# Antibody mutations against a bacterial cyclophilin-like domain-containing protein

Target, a bacterial cyclophilin-like domain-containing protein: MVSEMQIKFTSNGKTMQATLESNNAAKHFYQLLPLTLKVEDFANAEKIATLPEKLNLQGLPAGTDADAGDITYYAPWGNLALFYKQQSYANGLIKLGKITGDSQFFKSLGQADVTIEPL

Starting antibody Fv, numbered sequentially along each chain: VH: QVQLVQSGAEVKKPGSSVKVSCKASGYTFTEYFISWVRQAPGQGLEYLGIIDSDDSFKNYNEKFKGRVTITADKSTSTAYMELSSLRSEDTAVYYCARVNFYSSSDEYNTYVWGQGTMVTVSS VL: DVVMTQSPLSLPVTLGQPASISCRSSQSLDENAPFVMLYWFQQRPGQSPRRLIYEGSKRDSGVPDRFSGSGSGTDFTLKISRVEAEDVGVYYCMQWEEPPFTFGQGTKLEIK

Structure prediction before any mutation:
């Protein structure tokens, strides 16, 4: 379910817009913004960064799959997972939203901090 | 078939360092993590740290802060654990284990252990 | 750190009889996720550990159905419905809710 919550990633002079889901975890994530995070590569498929607090999972499924461009949260470890490759179903993955442009955008991150803010 | 083969037993003096290797085969090394765990003689299991296969993500048990270094070399499908400033209480069998970060319905070989490496620290 | 406490630490069992091993955590293992962040391992004498159970209750491939895991929150149980000779060894619970990942002390299962 697509929500009205729009956000923007900014890093190293590049920007990307995203639309968040209307679920409780996505709403909670939105309330934490703006954030400046250092991302790192993980599993050759995603960029990760720890969030300052764990998200509200009430009413959400146990897990999801992910596609390139998906913004997700890995509940067990409390981190964002920003996918640039497909990920098969995983327990504990929660979809927060998706970027609106090039699905490979997240692969380019990591040279500079990433700023995430409401539009 | 998934296999983790560790380097051989080591005898070390207090204050020195040891580096244990863990060579992986039978799977795509870059798709899994390597965790390190030790077991002192007659004792239980103790987590040391975990690393992804391309050496971009690491987590260490803070108990070993500054003494443990974990690395991975994806070109040789090998992970390494180095423990410095060795003490007699570091005498243990050191294990590497392949760990699937994500739990999924396709669970073949998702937690596989190496054979262990005995490290003995004695003066 | 999350403390994992097993009981009993020594478990003598008659062949063919059930065995039950308790594991208690110092914090909930299902509060951060909609499933239990608990593994059970078996270590036979002279061997490396082997995972038996993941997510508190799911058996790994090749694990006999006489092994079952259950529990929620902070209290967890591993059961063996009928103990066989090859079940001798030490059993560990492990949490992966929060680093550093921690093990219980182990339960040594013996045939009496």
């Amino acid at each position: 379910m697509v929500s009205e919550m729009q956000i923007k990633f900014t890093s190293n002079g590049k920007t990307m817009q995203a639309t968040l889901e209307s679920n409780n975890a996505a709403k909670h994530f939105y309330q934490l913004l703006p954030l400046t995070l250092k991302v790192e590569d993980f599993a050759n498929a995603e960029k990760i960064a720890t969030l300052p607090e764990k998200l509200n999972l009430q009413g959400l499924p146990a897990g999801t799959d992910a596609d390139a461009g998906d913004i997700t949260y890995y509940a067990p470890w409390g981190n964002l997972a920003l996918f640039y490759k497909q990920q098969s179903y995983a327990n504990g993955l929660i979809k927060l939203g998706k970027i609106t442009g090039d699905s490979q955008f997240f692969k380019s991150l990591g040279q500079a901090d990433v700023t995430i803010e409401p539009l | 078939q998934v296999q983790l083969v560790q380097s051989g037993a080591e005898v070390k003096k207090p204050g020195s360092s040891v580096k244990v290797s863990c060579k992986a085969s039978g799977y795509t090394f870059t798709e899994y993590f390597i965790s390190w765990v030790r077991q002192a003689p007659g004792q239980g299991l103790e987590y040391l740290g975990i690393i992804d296969s391309d050496d971009s993500f690491k987590n260490y048990n803070e108990k070993f802060k500054g003494r443990v270094t974990i690395t991975a070399d994806k070109s040789t499908s090998t992970a390494y654990m180095e423990l410095s400033s060795l003490r007699s209480e570091d005498t243990a069998v050191y294990y590497c284990a392949r760990v699937n970060f994500y739990s999924s319905s396709d669970e073949y070989n998702t937690y596989v252990w190496g054979q262990g490496t005995m490290v003995t620290v004695s003066s | 750190d999350v403390v994992m406490t097993q009981s009993p630490l020594s478990l003598p069992v008659t062949l063919g009889q059930p065995a039950s091993i308790s594991c208690r955590s110092s914090q909930s293992l299902d509060e951060n996720a909609p499933f239990v962040m608990l593994y059970w391992f078996q270590q036979r004498p002279g061997q490396s550990p082997r995972r038996l159970i993941y997510e508190g209750s799911k058996r790994d491939s090749g694990v006999p159905d006489r092994f079952s895991g259950s529990g929620s929150g902070t209290d967890f149980t591993l059961k063996i419905s009928r103990v066989e000779a090859e079940d001798v060894g030490v059993y560990y619970c492990m949490q992966w809710e929060e680093p550093p990942f921690t093990f219980g002390q182990g339960t040594k299962l013996e045939i009496k």

Nothing was measured in an assay; all structures and effects on binding are a model's predictions.

## Heavy-chain Y102N and light-chain N32E

This pair was predicted to impair binding greatly relative to the starting design, which remained the current lead. Heavy-chain Y102, in CDR-H3, had hydrogen-bonded to target E46 and nestled among target E46, Y74, Q87, A90 and L93. Light-chain N32, in CDR-L1, had rested against target K54. The mutant could not be placed reliably on the target. Asparagine was probably too small to replace the tyrosine ring, although the two mutations were not separated.

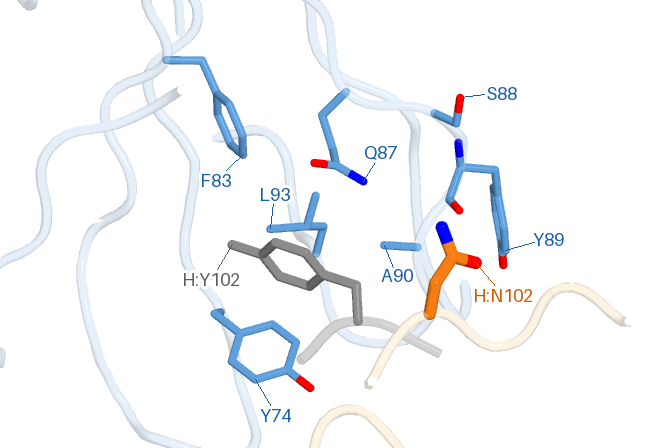
Heavy-chain Y102N overlaid on the lead's pose, with the old side chain gray, the new one orange, and target residues including Y74, Q87, A90 and L93 blue. Only one of the repeated predictions is pictured each time, with dashes for its possible hydrogen bonds; only those that persist from model to model count as bonds in the text.

## Heavy-chain D52E

Lengthening this CDR-H2 side chain was predicted to impair binding severely. The aspartate had only grazed target D41, F42 and A43, and the mutant's orientation was uncertain. Glutamate keeps the charge and adds a methylene group, so the result suggested limited room at this position.

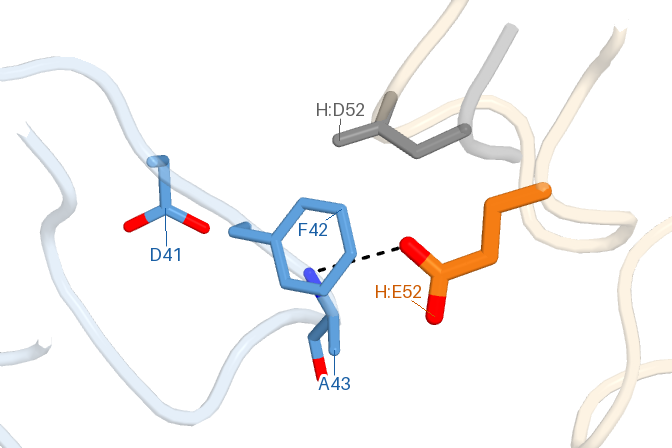
Heavy-chain D52E beside target D41, F42 and A43.

## Heavy-chain D52N and Y102W

Together, these mutations were predicted to impair binding greatly, and no dependable model of the complex emerged. Asparagine removed the charge at heavy-chain 52, while tryptophan replaced the tyrosine that had bonded to target E46. A bulkier ring without a hydroxyl may have fitted poorly, but either mutation could have been responsible.

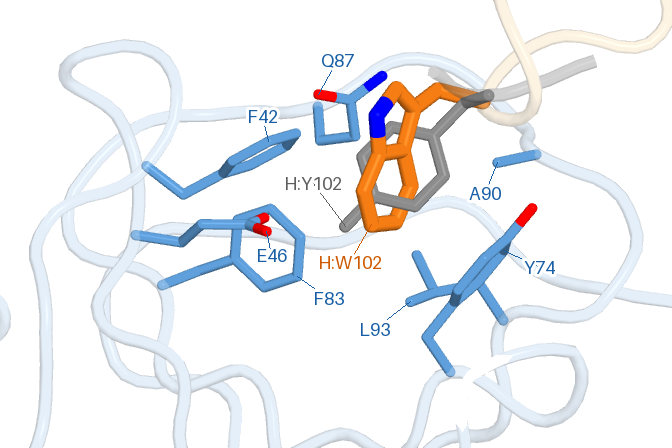
Heavy-chain Y102W among target residues including E46, Y74, Q87 and L93.

## Heavy-chain S56P and Y102R

A large impairment of binding was predicted for this mutant. Heavy-chain S56, in CDR-H2, had made only glancing contact with target D41, and the new contacts could not be established. Proline may have distorted the loop, or flexible, charged arginine may have been a poor substitute for the tyrosine's flat ring.

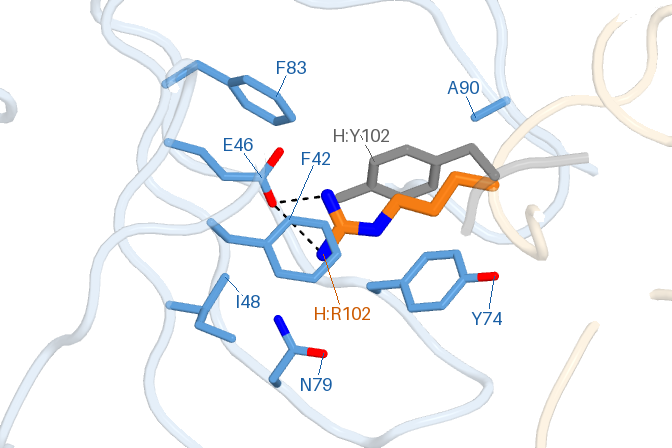
Heavy-chain Y102R with target residues including F42, E46, Y74 and F83.

## Heavy-chain F33Y and S56F

These mutations were predicted to impair binding. Heavy-chain F33, in CDR-H1, had lain against target F42 and A43. A hydroxyl beside those nonpolar side chains could have been costly, as could a bulky ring at heavy-chain 56. Without a trustworthy pose or single mutants, neither explanation could be preferred.

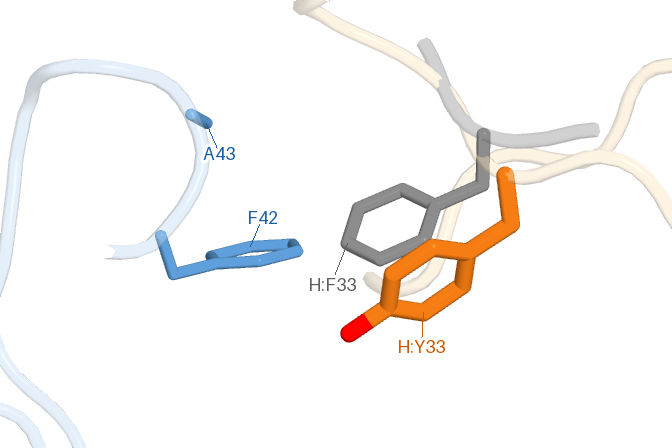
Heavy-chain F33Y next to target F42 and A43.

## Heavy-chain F101L

Leucine at this CDR-H3 position was predicted to impair binding. The phenylalanine had met an aromatic cluster formed by target F42, Y74 and W77. The leucine's contacts were uncertain, but since it is also hydrophobic, the loss suggested that the ring's size and flat shape mattered.

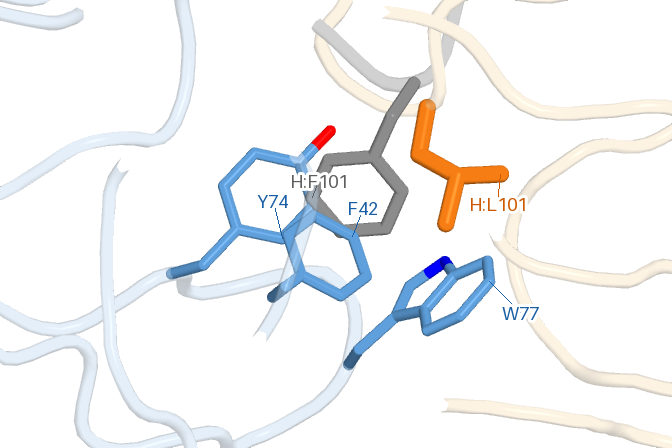
Heavy-chain F101L with target F42, Y74 and W77.

## Heavy-chain F57K

This CDR-H2 mutation was predicted to impair binding sharply. The phenylalanine had covered target E40, F42 and I48, whereas the mutant had no well-defined placement. Lysine might in principle pair with target E40, but any such attraction apparently failed to repay the loss of a ring against two hydrophobic residues.

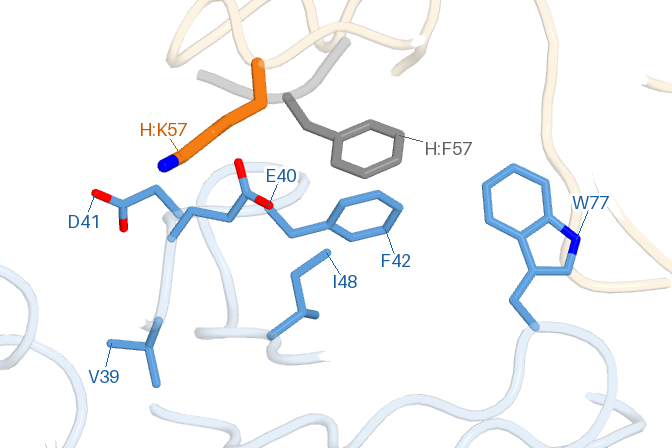
Heavy-chain F57K superimposed on the lead's pose, near target E40, F42, I48 and W77.

## Light-chain F35L and W96L

Replacing both rings with leucine was predicted to impair binding greatly. Light-chain F35, in CDR-L1, had leaned on target N91 and G92, and light-chain W96, in CDR-L3, had hydrogen-bonded through its backbone to target W77. The mutant complex was too uncertain to interpret. Leucine can make the same backbone bond, so lost packing or altered loop shape seemed the likelier cause, at either site.

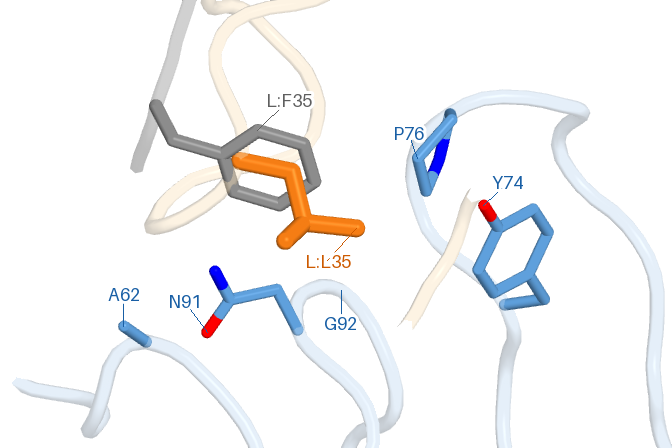
Light-chain F35L overlaid on the lead's pose, near target P76, N91 and G92.

## Heavy-chain F57W and light-chain M37L

This pair was predicted to improve binding, and the mutant became the current lead. Heavy-chain W57 retained contact with target E40 and F42 and exchanged target I48 for W77. Light-chain L37, in CDR-L1, touched target P76 as methionine had. The larger indole plausibly engaged the aromatic cluster more fully, though the leucine may also have contributed.

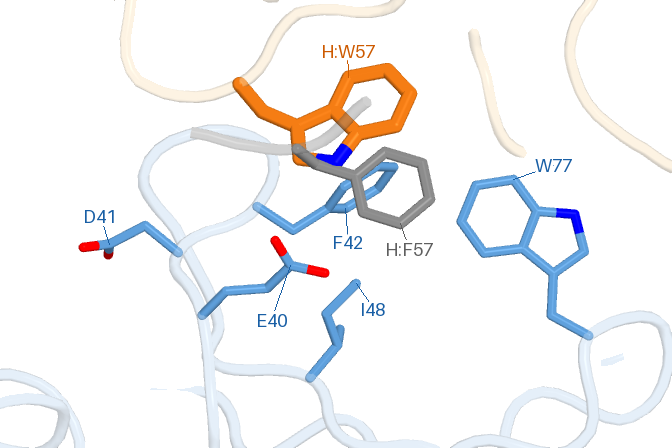
Heavy-chain F57W with target E40, F42, I48 and W77.

## Heavy-chain D52S and light-chain E97L

Binding was predicted to improve with these mutations, and both were carried forward. In the preceding lead, heavy-chain D52 had touched target A43 and hydrogen-bonded to its backbone. Serine kept the contact without the bond. Nearby, heavy-chain D54 came against target A43, and heavy-chain S56 gained hydrogen bonds to the backbone of target A43 and N44, as though the smaller residue let the loop settle.

In CDR-L3, light-chain E97 had scarcely reached target P76 and W77, whereas the leucine's backbone hydrogen-bonded to target W77. Heavy-chain Y102 lost its packing against target E46. This mutant alone could not apportion the credit.

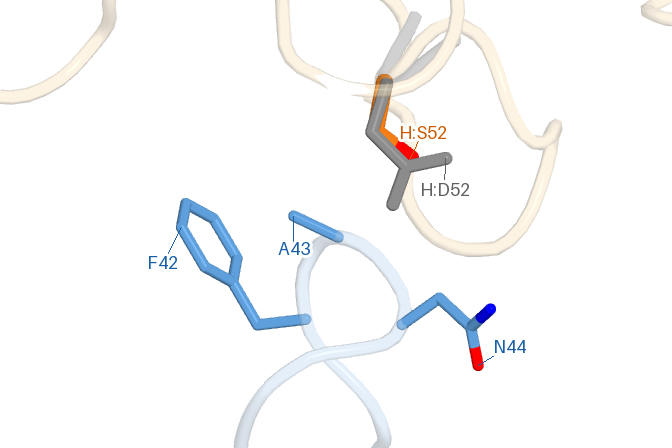
Heavy-chain D52S beside target F42, A43 and N44.

## Heavy-chain S52I

Isoleucine was predicted to impair binding, so the current lead kept serine. The larger side chain reached target F42 as well as A43, and hydrogen bonds appeared from heavy-chain D54 and W57 to target N44 and E40, respectively. However, heavy-chain F33 lost target A43, heavy-chain S56 lost its bond to target N44, and the backbone bond to target W77 shifted from light-chain L97 to W96. The branched residue probably displaced its neighbors, at a cost the new contacts did not cover.

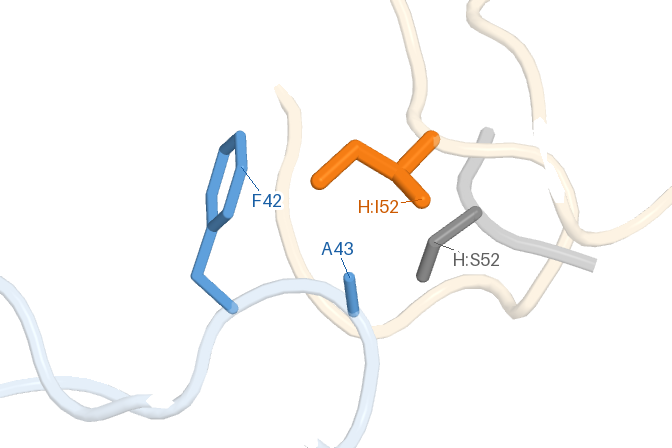
Heavy-chain S52I next to target F42 and A43.

## Light-chain F35Y

Adding a hydroxyl to this ring was predicted to impair binding, and the mutation was not retained. In the current lead, phenylalanine contacted target P76, N91 and G92; tyrosine kept only N91. The hydroxyl gained no hydrogen bond to the target and may have pushed the ring out of a close fit.

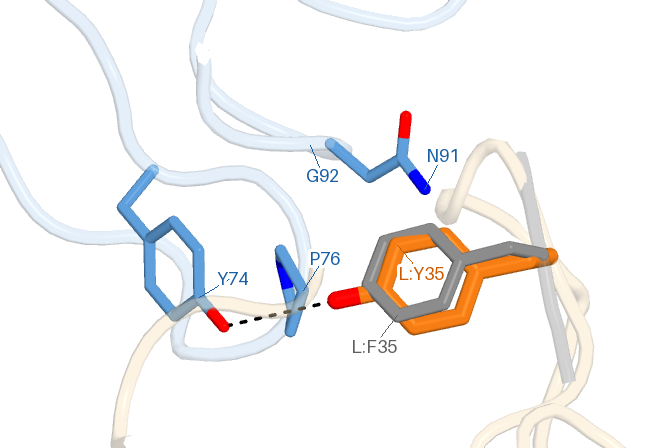
Light-chain F35Y with target Y74, P76, N91 and G92.

## Light-chain A33F

This CDR-L1 mutation was predicted to improve binding and joined the current lead. Alanine had touched only target P76, while phenylalanine spanned A75 and P76 in the target's helix. Heavy-chain Y102 also gained contact with target L93, although light-chain N32 and P34 parted from target K54 and G92, respectively. Broader coverage of a nonpolar surface was the likely benefit.

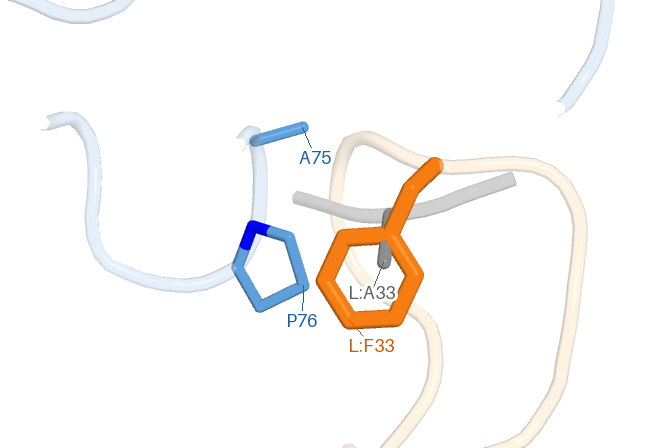
Light-chain A33F beside target A75 and P76.

## Light-chain L97E

Restoring glutamate was predicted to impair binding greatly, leaving the current lead unchanged. The backbone bond to target W77 disappeared, and glutamate merely brushed target P76 and W77. Light-chain F101 gained contact with target W77, but heavy-chain S52 and Y102 lost target A43 and L93, respectively, and heavy-chain S56 lost its bond to target N44. This reversal isolated the value of light-chain L97. Because either residue could form the backbone bond, leucine probably helped position the loop beside a nonpolar patch where a charge was unfavorable.

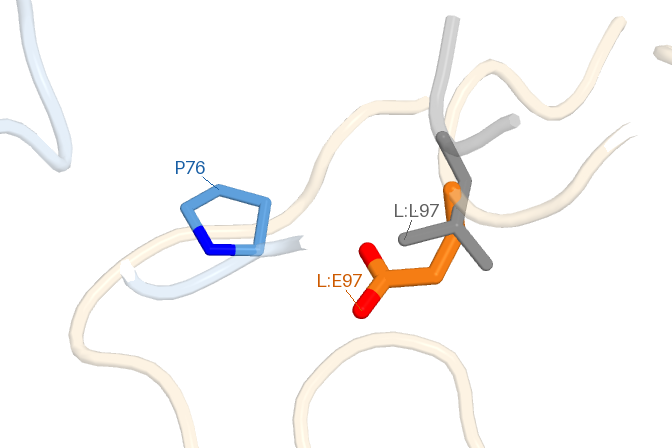
Light-chain L97E near target P76.

## The resulting design

The best design of the series carried heavy-chain D52S and F57W with light-chain A33F, M37L and E97L. Together these were predicted to improve binding greatly over the start, and the interface was modelled with confidence.

Its sequence: VH: QVQLVQSGAEVKKPGSSVKVSCKASGYTFTEYFISWVRQAPGQGLEYLGIISSDDSWKNYNEKFKGRVTITADKSTSTAYMELSSLRSEDTAVYYCARVNFYSSSDEYNTYVWGQGTMVTVSS VL: DVVMTQSPLSLPVTLGQPASISCRSSQSLDENFPFVLLYWFQQRPGQSPRRLIYEGSKRDSGVPDRFSGSGSGTDFTLKISRVEAEDVGVYYCMQWLEPPFTFGQGTKLEIK

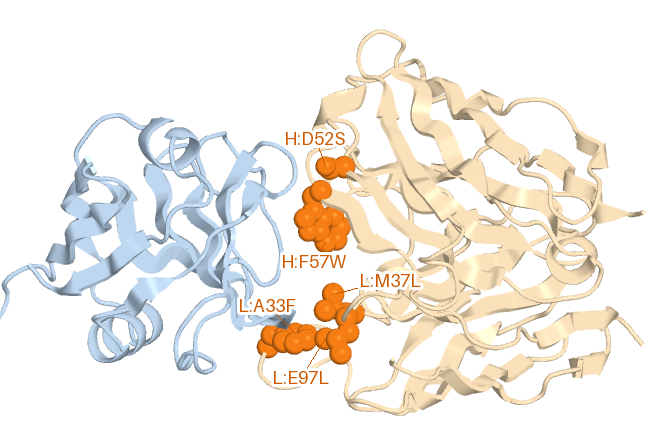
The whole final complex, with the target pale blue, the antibody pale orange, and side chains that differ from the start as orange spheres.

## What this target wants from a binder

The predictions favored aromatic rings around target F42, Y74 and W77, supplied by heavy-chain F33, W57 and F101. Beside them, heavy-chain Y102 combined ring packing with a hydrogen bond to target E46. Around target A75, P76 and W77, they favored nonpolar side chains, as in light-chain F33, F35, L37 and L97.

A small residue at heavy-chain 52 appeared to suit the target's A43–N44 loop, whose backbone bonded to heavy-chain D54 and S56. Target N91 bonded to light-chain E55 and the backbone of heavy-chain S103, though neither position was varied.

Single mutations argued against glutamate or isoleucine at heavy-chain 52, lysine at heavy-chain 57, leucine at heavy-chain 101, tyrosine at light-chain 35 and glutamate at light-chain 97. The predictions also favored keeping heavy-chain Y102, with the caution that every replacement came alongside another mutation.